Substitutions in a nanobody against a Cobetia monooxygenase

Target, antibiotic biosynthesis monooxygenase from Cobetia: MIWVVATVTAKQGHGKDVFNELCAVAPTVREEDGCHAYHPCLDSERVASKDNEARPDTITVVEAWESHDALQAHRETEHMQRFRDNAGEWITDGDIRILSPAG

Starting nanobody, numbered sequentially along its chain: QVQLQESGGGLVQAGGSLRLSCAASGSISDFKSMGWYRQAPGKQRELVAAIISSGSTEYANSVKGRFTISRDNAANTVYLQMNSLKPEDTAVYYCNVKLWEGYDTIKSYWGQGTQVTVSS

The two are predicted to dock like this:
């Protein structure tokens, strides 16, 4: 099992638009073979601090996949391509970290 | 891996024109945008103009109406026509290509830069 932290940056003022599109697709993602978790997140304003101020146009997706192959298949699905078609012009940056949890 | 080659920079008097070109080679599989950034000494690199995969264009406010970006799709080449140049346009101009990797990762590639100098 691998964990994934995806950091997606939206154009100024469009963080909610990207977040909403990810939330719309998330139930379908959770039904994919090998998906153990898929949670689009915004920074919490309830627990923000000076050193961790909420970023309104950054979306963090916390994911768990059975294998690297399952993650790669997920990234090539038709529903994620539709997400990109719908939201891609709002997205200015994106990166993922693939993590091996400690035993 | 993408390799970028810029050309067309140089010295020009204020009010003049230059045309920059950038040829992209290597593996271009899932294009997001191609465009131009510039950096003047002591300043941050800033977007000048970009073409996104849909064909839409974006311009910095400071160059709207003076600069035109265009793309030769068959040759993977992007051009920047710079008219009515001003001394404040003096900078190193960098070609940039952004590719999608999946839906959540953007890989960014940069040219070596070409100097544009506008004398008063």
């Amino acid at each position: 099992m691998i964990w994934v932290v995806a950091t997606v940056t939206a154009k100024q003022g469009h963080g909610k638009d990207v977040f909403n599109e990810l939330c719309a697709v998330a139930p379908t993602v959770r039904e994919e073979d090998g998906c153990h978790a898929y949670h689009p997140c915004l920074d919490s304003e309830r627990v923000a601090s000076k050193d961790n101020e909420a970023r309104p146009d950054t979306i963090t997706v916390v994911e768990a996949w059975e294998s690297h192959d399952a993650l790669q298949a997920h990234r090539e699905t038709e529903h994620m391509q539709r997400f990109r078609d719908n939201a891609g012009e709002w997205i200015t940056d994106g990166d993922i970290r693939i993590l091996s949890p400690a035993g | 891996q993408v390799q970028l080659q810029e050309s067309g920079g140089g010295l020009v008097q204020a009010g003049g024109s230059l045309r920059l070109s950038c040829a992209a080679s290597g593996s271009i599989s899932d294009f997001k945008s191609m465009g131009w950034y510039r950096q003047a000494p002591g300043k941050q690199r800033e977007l000048v103009a970009a073409i996104i995969s849909s064909g839409s264009t974006e311009y910095a406010n400071s160059v709207k109406g003076r600069f035109t970006i265009s793309r030769d799709n068959a040759a993977n080449t992007v051009y920047l026509q710079m008219n009515s140049l001003k001394p404040e346009d003096t900078a190193v101009y960098y070609c940039n290509v952004k590719l999608w990797e999946g839906y959540d990762t953007i890989k960014s590639y940069w040219g070596q830069g070409t100097q544009v100098t506008v004398s008063s």

All structures and effects of substitutions described here are inferred from computer predictions, not measured.

1. If Y103F were made in the nanobody, would binding to the target suffer? Prediction: yes, severely. In CDR3, Y103 lies against the target's H74, R75, M80, F83 and R84 and hydrogen-bonds to its Y38 and H74. Phenylalanine keeps the ring but lacks the hydroxyl, and the mutant cannot be placed reliably on the target. A ring in this partly polar site probably needs that hydroxyl. The starting design remains the incumbent.

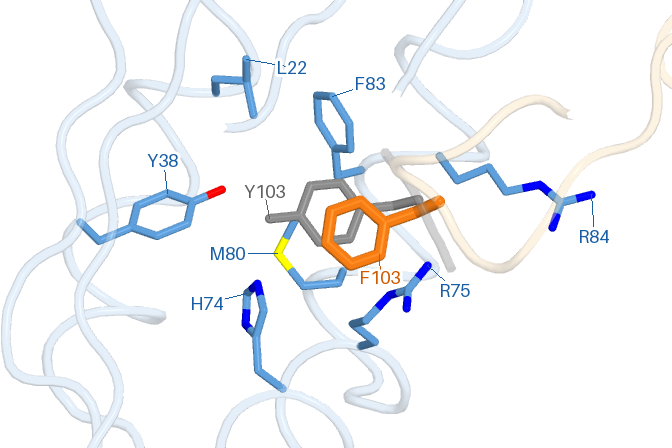
Y103F among target Y38, H74, R75, M80, F83 and R84, with the old side chain gray, the new one orange and the target's residues blue. The close-ups each come from a single predicted structure, whose polar contacts are dashed; some don't hold up in repeat predictions, and the text doesn't count them.

2. Would I52H+T105N+I106Q disrupt binding? Prediction: yes, badly. In the incumbent, I52 of CDR2 rests against the target's E89. In CDR3, T105 hydrogen-bonds to the target's R75, while I106 touches its D93 and pairs backbone to backbone with its G94. The mutant has no trustworthy pose. Replacing the isoleucines with polar residues may cost packing, but no substitution can be blamed individually, and none is kept.

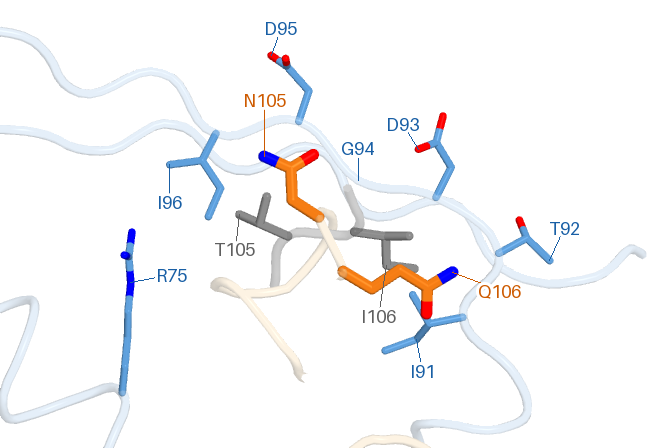
I106Q and T105N near target R75 and the stretch from I91 to I96.

3. Is Y103G+D104T+T105S the better binder? Prediction: yes, plainly better. G103 gives up the tyrosine's contacts and hydrogen-bonds through its backbone to the target's R75 backbone and to R84. D104 had a salt bridge to target R75 and contacts with D95 and I96, but sat near the like-charged E63. T104 instead nestles against the target's hydrophobic V8 and F83, and S105 preserves the bond to R75. Elsewhere, binder K98 gains a bond to the target's T92 backbone, while binder D30 and G102 lose their links to R84. Relieving repulsion and reseating the loop may explain the gain, which belongs to the set as a whole. This mutant becomes the incumbent.

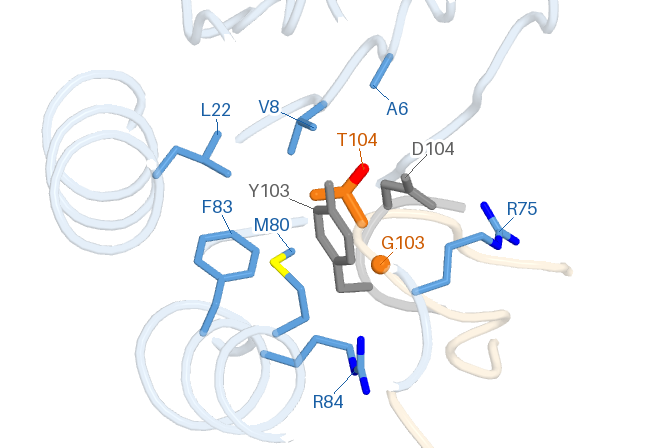
Y103G and D104T with target V8, R75, M80, F83 and R84.

4. Does K32H+G103Y+I106Y leave affinity intact? Prediction: no, it drops sharply. The incumbent's K32, in CDR1, hydrogen-bonds to the target's I91 backbone, and its G103 and I106 hold CDR3 to the target's R75 and G94 through the main chain. No dependable pose emerges for the mutant. Tyrosine suited position 103 in the starting loop, but the reseated loop may lack room for the added rings. The incumbent stays.

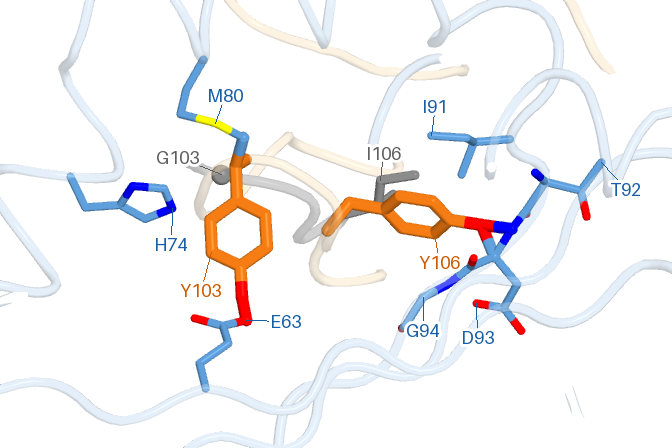
G103Y and I106Y near target E63, H74, M80 and I91 through G94.

5. If D30N were made, would binding suffer? Prediction: no, it would hold about steady. This CDR1 aspartate lost its salt bridge to the target's R84 in mutant 3, and asparagine finds no lasting partner either, so the charge seems dispensable. Binder S54 loses its hydrogen bond to target E89 at no evident cost. D30 is retained.

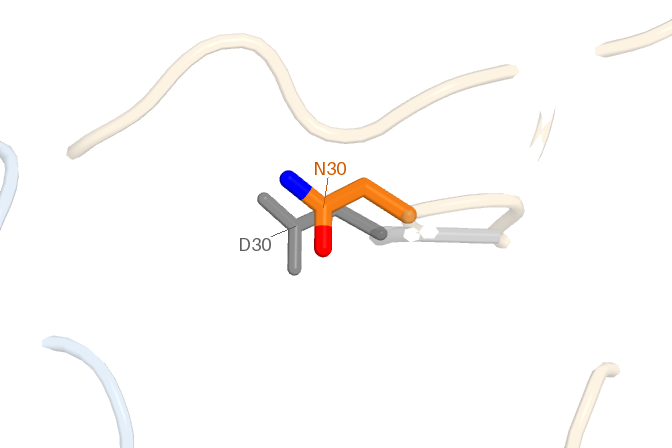
D30N, with no target residue close enough to be drawn.

6. Would K32T+S56G disrupt binding? Prediction: yes, severely. Binder K32 reaches the backbone of the target's I91, whereas S56 in CDR2 only grazes its E89. Threonine may be too short to stand in for lysine, and glycine may loosen CDR2. The mutant's placement is too uncertain to test either idea, and the incumbent stands.

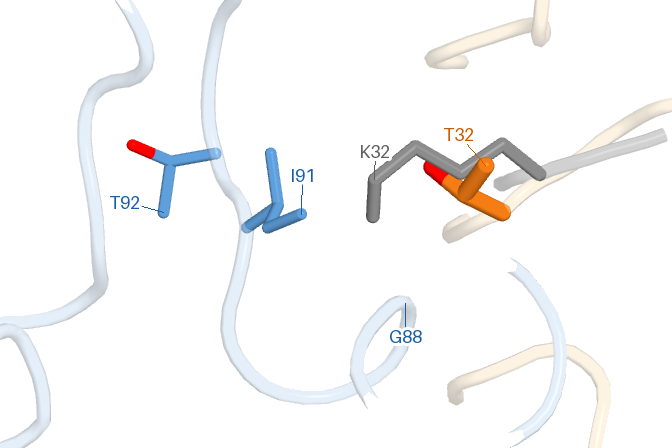
K32T beside target G88, I91 and T92.

7. Is G103S the better binder? Prediction: no, it is plainly worse. Serine adds a hydrogen bond to the target's H74, touches M80 and keeps the backbone bond to R84. However, the main-chain pairing with target R75 disappears, as do the bonds from binder S54, K98 and S105 to target E89, T92 and R75. Even a small side chain appears to shift this loop at the expense of its neighbors. G103 stays.

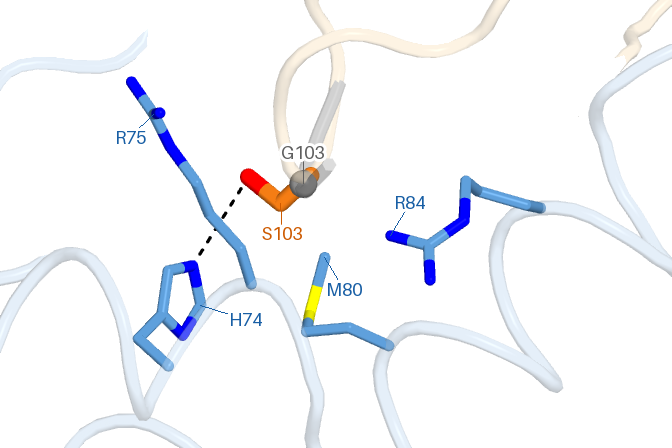
G103S with target H74, R75, M80 and R84.

8. Does E101D leave affinity intact? Prediction: yes, it is about unchanged. In CDR3, E101 bonds to the target's R75 through its backbone. The shorter aspartate does the same and adds a salt bridge to that arginine, while binder S54 lets go of target E89. The new charge pair brings no net gain, perhaps because water competes for it. The incumbent keeps E101.

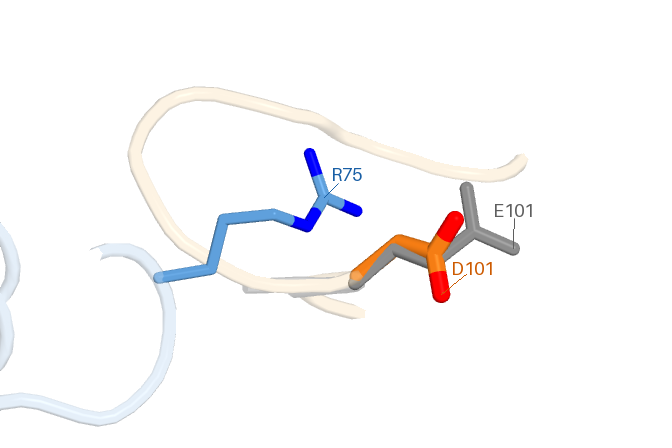
E101D next to target R75.

9. If S54P+E58G were made, would binding suffer? Prediction: yes, clearly. These CDR2 substitutions remove the hydrogen bond from S54 to the target's E89 and the salt bridge from E58 to its K11. Neither replacement makes a stable contact, and binder I52 comes away from E89 too. Since mutants 5 and 8 tolerate losing the S54 bond, the missing salt bridge or an altered loop shape is the likelier cause. Neither substitution is kept.

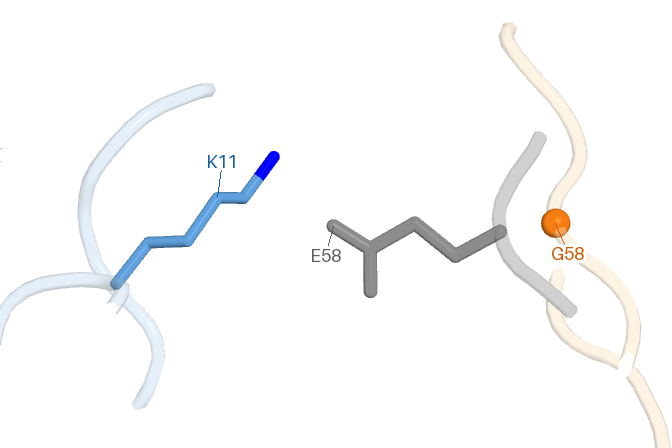
E58G near target K11.

10. Would I52R disrupt binding? Prediction: no, it looks essentially undisturbed. Like isoleucine, arginine leans against the target's E89, but it forms no salt bridge there and brings positive charge close to the target's K11. Its long side chain may preserve enough packing to offset that repulsion. The incumbent is unchanged.

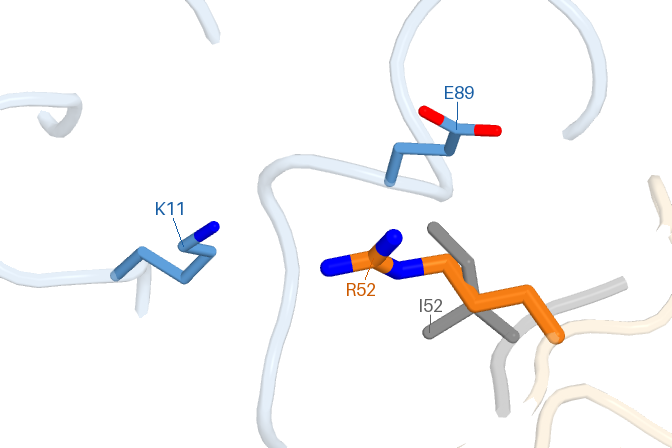
I52R with target K11 and E89.

11. Is S56K+W100Q+E101W the better binder? Prediction: no, it is far worse. Binder S56 only brushes the target's E89, and E101 bonds to its R75 by the backbone. W100 of CDR3, however, covers the target's R84, G88 and I91, a broad surface that glutamine could hardly match. That loss is a plausible cause, but it is not isolated, and the mutant has no reliable pose. All three substitutions are dropped.

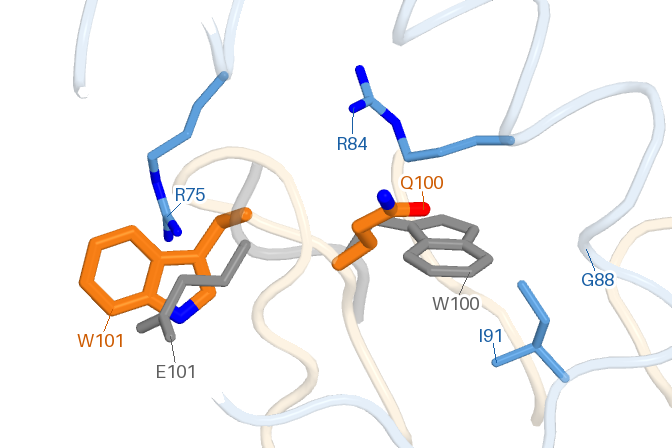
E101W and W100Q, overlaid on the incumbent's pose, with target R75, R84, G88 and I91.

12. Does I52F leave affinity intact? Prediction: it does more than that, as affinity clearly increases. Phenylalanine takes over the contact with the target's helical E89, and binder I106 gains a contact with target I91. The flat ring may cover the glutamate's carbon chain better than isoleucine or arginine does. Made alone, this substitution earns the credit, and it joins the incumbent.

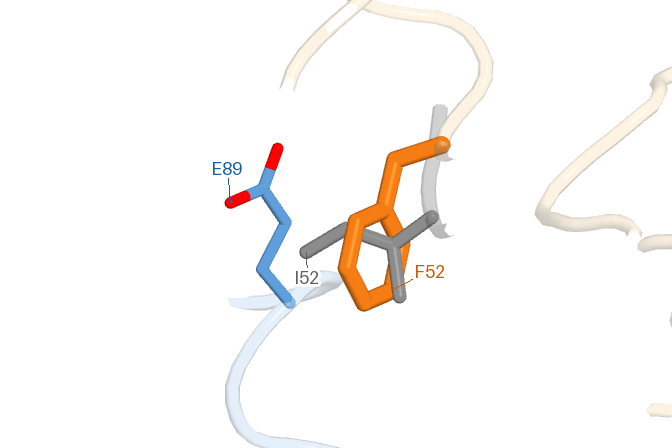
I52F against target E89.

13. If F31L+K32H were made, would binding suffer? Prediction: no, it would clearly improve. Neither F31 nor L31 in CDR1 holds a steady contact with the target. K32 by now hydrogen-bonds to the backbone of the target's G88 and I91, and H32 does likewise, while binder I106 slips off I91. These contacts do not explain the gain. The result does suggest that K32H alone did not sink mutant 4. Both substitutions pass into the new incumbent.

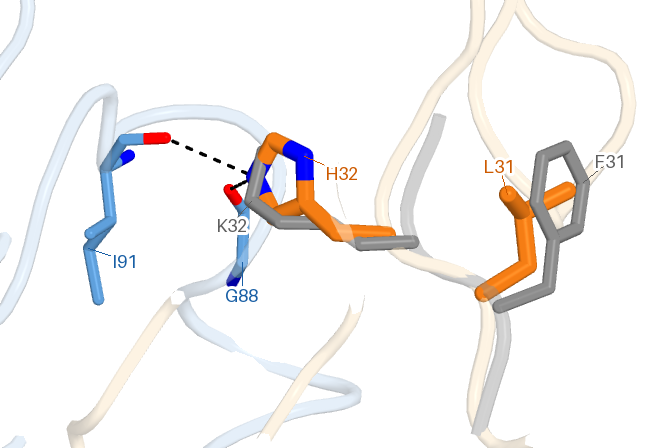
K32H and F31L near target G88 and I91.

14. Would F52N+W100Q+G102W disrupt binding? Prediction: yes, drastically. The mutant strips away the rings that meet the target's E89 and its R84, G88 and I91. It also puts the largest side chain at CDR3 position 102, where glycine only skims the target's R75 and R84. Lost packing and crowding could each contribute, but no credible pose is available to tell them apart. The incumbent remains.

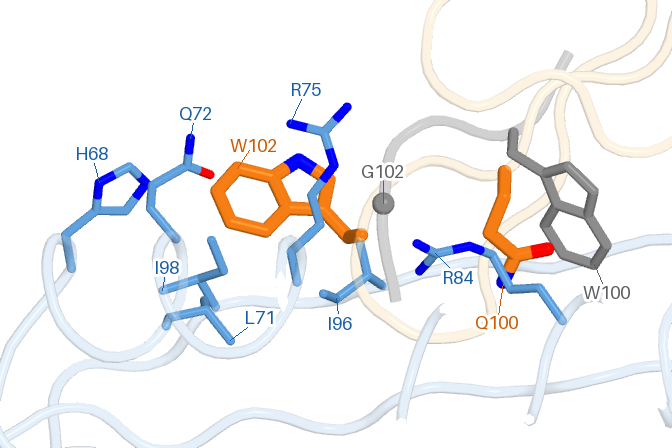
G102W and W100Q near target H68, L71, Q72, R75, R84, I96 and I98.

15. Is S33L+F52I+G103Y the better binder? Prediction: no, it is much worse. L33 gives CDR1 a new contact with the target's T92, I52 still meets E89, and binder D30 regains its salt bridge to R84. Y103 lies against target R75, M80, Q81 and R84, but without glycine's backbone bonds. In CDR2, S54 and S56 lose their hydrogen bonds to target E89, and E58 its salt bridge to K11. The new contacts apparently cannot repay these losses and the reversal of I52F. Nothing is carried forward.

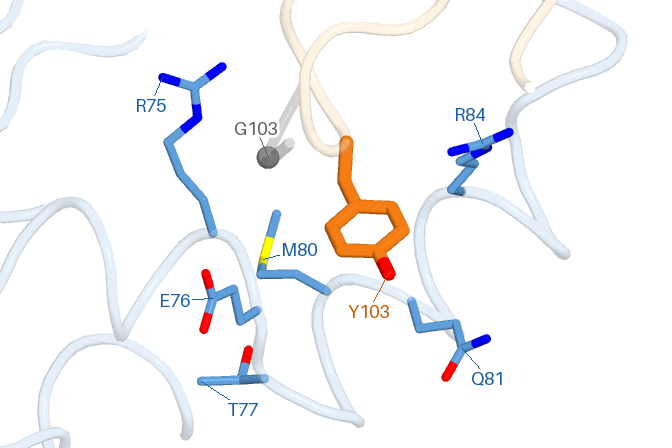
G103Y with target R75, E76, T77, M80, Q81 and R84.

16. Does S54D+T104S leave affinity intact? Prediction: no, it falls steeply. D54 loses serine's bond to the target's E89, an acid it might repel. S104, lacking threonine's methyl group, still touches target F83 but no longer V8. Binder G103 loses its backbone pairing with R75, S105 switches from R75 to the D95 backbone, K98 releases T92, and E101 meets I96. This rearrangement suggests that T104 helps seat CDR3, although S54D may share the blame. The incumbent holds.

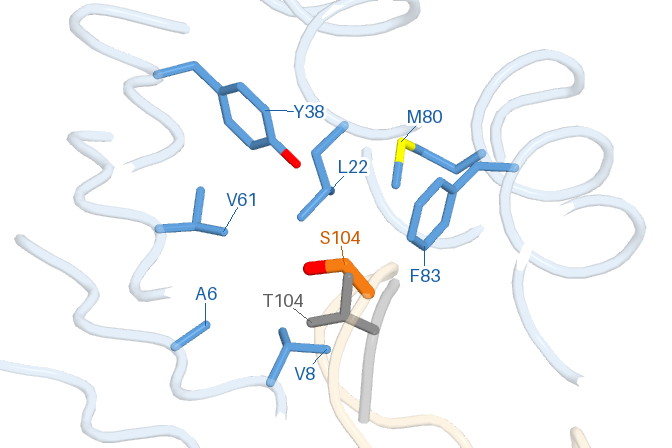
T104S among target A6, V8, L22, Y38, V61, M80 and F83.

17. If F52Q+W100Y+S105P were made, would binding suffer? Prediction: yes, greatly. Glutamine removes the ring beside the target's E89, tyrosine offers less surface than tryptophan to its R84, G88 and I91, and proline both lacks serine's hydroxyl for R75 and constrains the backbone. The mutant cannot be positioned with confidence, so these remain possible causes only. The incumbent is kept.

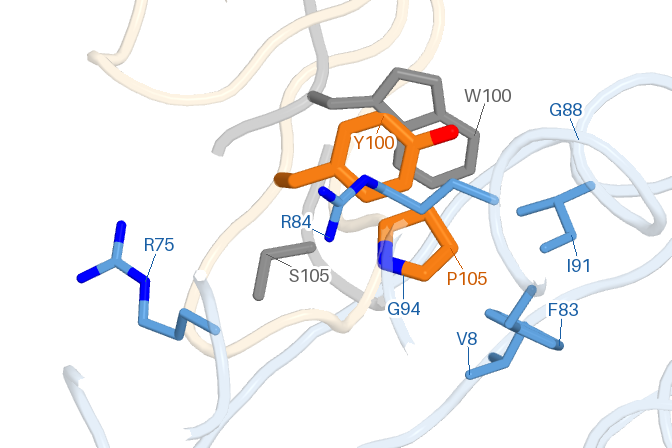
S105P and W100Y with target V8, R75, F83, R84, G88, I91 and G94.

18. Would G102S+G103R+S105D disrupt binding? Prediction: yes, heavily. S102 touches the target's R75 and bonds through its backbone to R84. R103 forms a salt bridge with target E63, hydrogen-bonds to H74 and touches M80, but forfeits glycine's backbone bonds. D105 leaves target R75 for I96, and binder I106 meets I91 while losing its main-chain pairing with G94. The new side-chain contacts seem a poor trade for the loop's backbone anchoring. The incumbent stays.

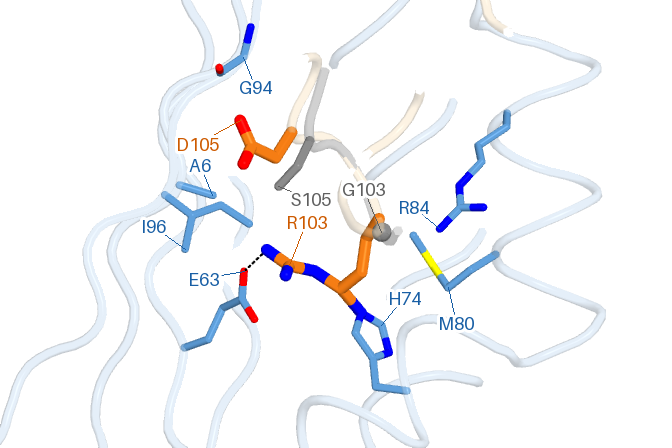
G103R and S105D with target A6, E63, H74, M80, R84, G94 and I96.

The best design overall is mutant 13, which carries F31L+K32H+I52F+Y103G+D104T+T105S. It has a confidently modelled interface and is predicted to bind far better than the starting nanobody.

Final sequence: QVQLQESGGGLVQAGGSLRLSCAASGSISDLHSMGWYRQAPGKQRELVAAIFSSGSTEYANSVKGRFTISRDNAANTVYLQMNSLKPEDTAVYYCNVKLWEGGTSIKSYWGQGTQVTVSS

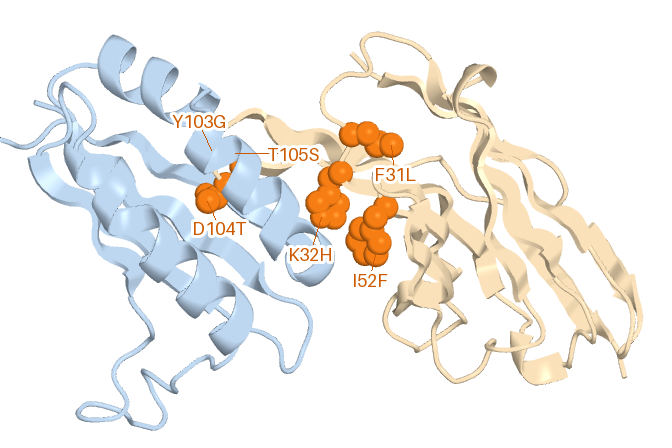
The whole final complex, with the target pale blue, the binder pale orange and the side chains that differ from the start as orange spheres.

For this target, the predictions favor a CDR3 that lies close enough to bond through its backbone, from E101 and G103 to the target's R75 and from I106 to its strand residue G94. In that arrangement they favor glycine at binder position 103, threonine at 104 against the hydrophobic V8 and F83, and a small hydroxyl side chain at 105 for R75. W100 covers the target's R84, G88 and I91 and looks worth keeping, though it is never replaced alone.

Outside CDR3, they favor phenylalanine at binder position 52 against the target's E89, with serines at 54 and 56 bonding to that glutamate and an acid at 58 facing K11. Position 32 suits a hydrogen-bond donor that reaches the target's G88 and I91 backbone, with histidine preferred when paired with L31.

The predictions weigh against a side chain at 103 once the loop is reseated, and against extra contacts bought at the cost of backbone bonds. With less certainty, because these substitutions come in combinations, they also discourage acids at 54 and 104 near the target's own glutamates, and smaller residues at 100 or 104.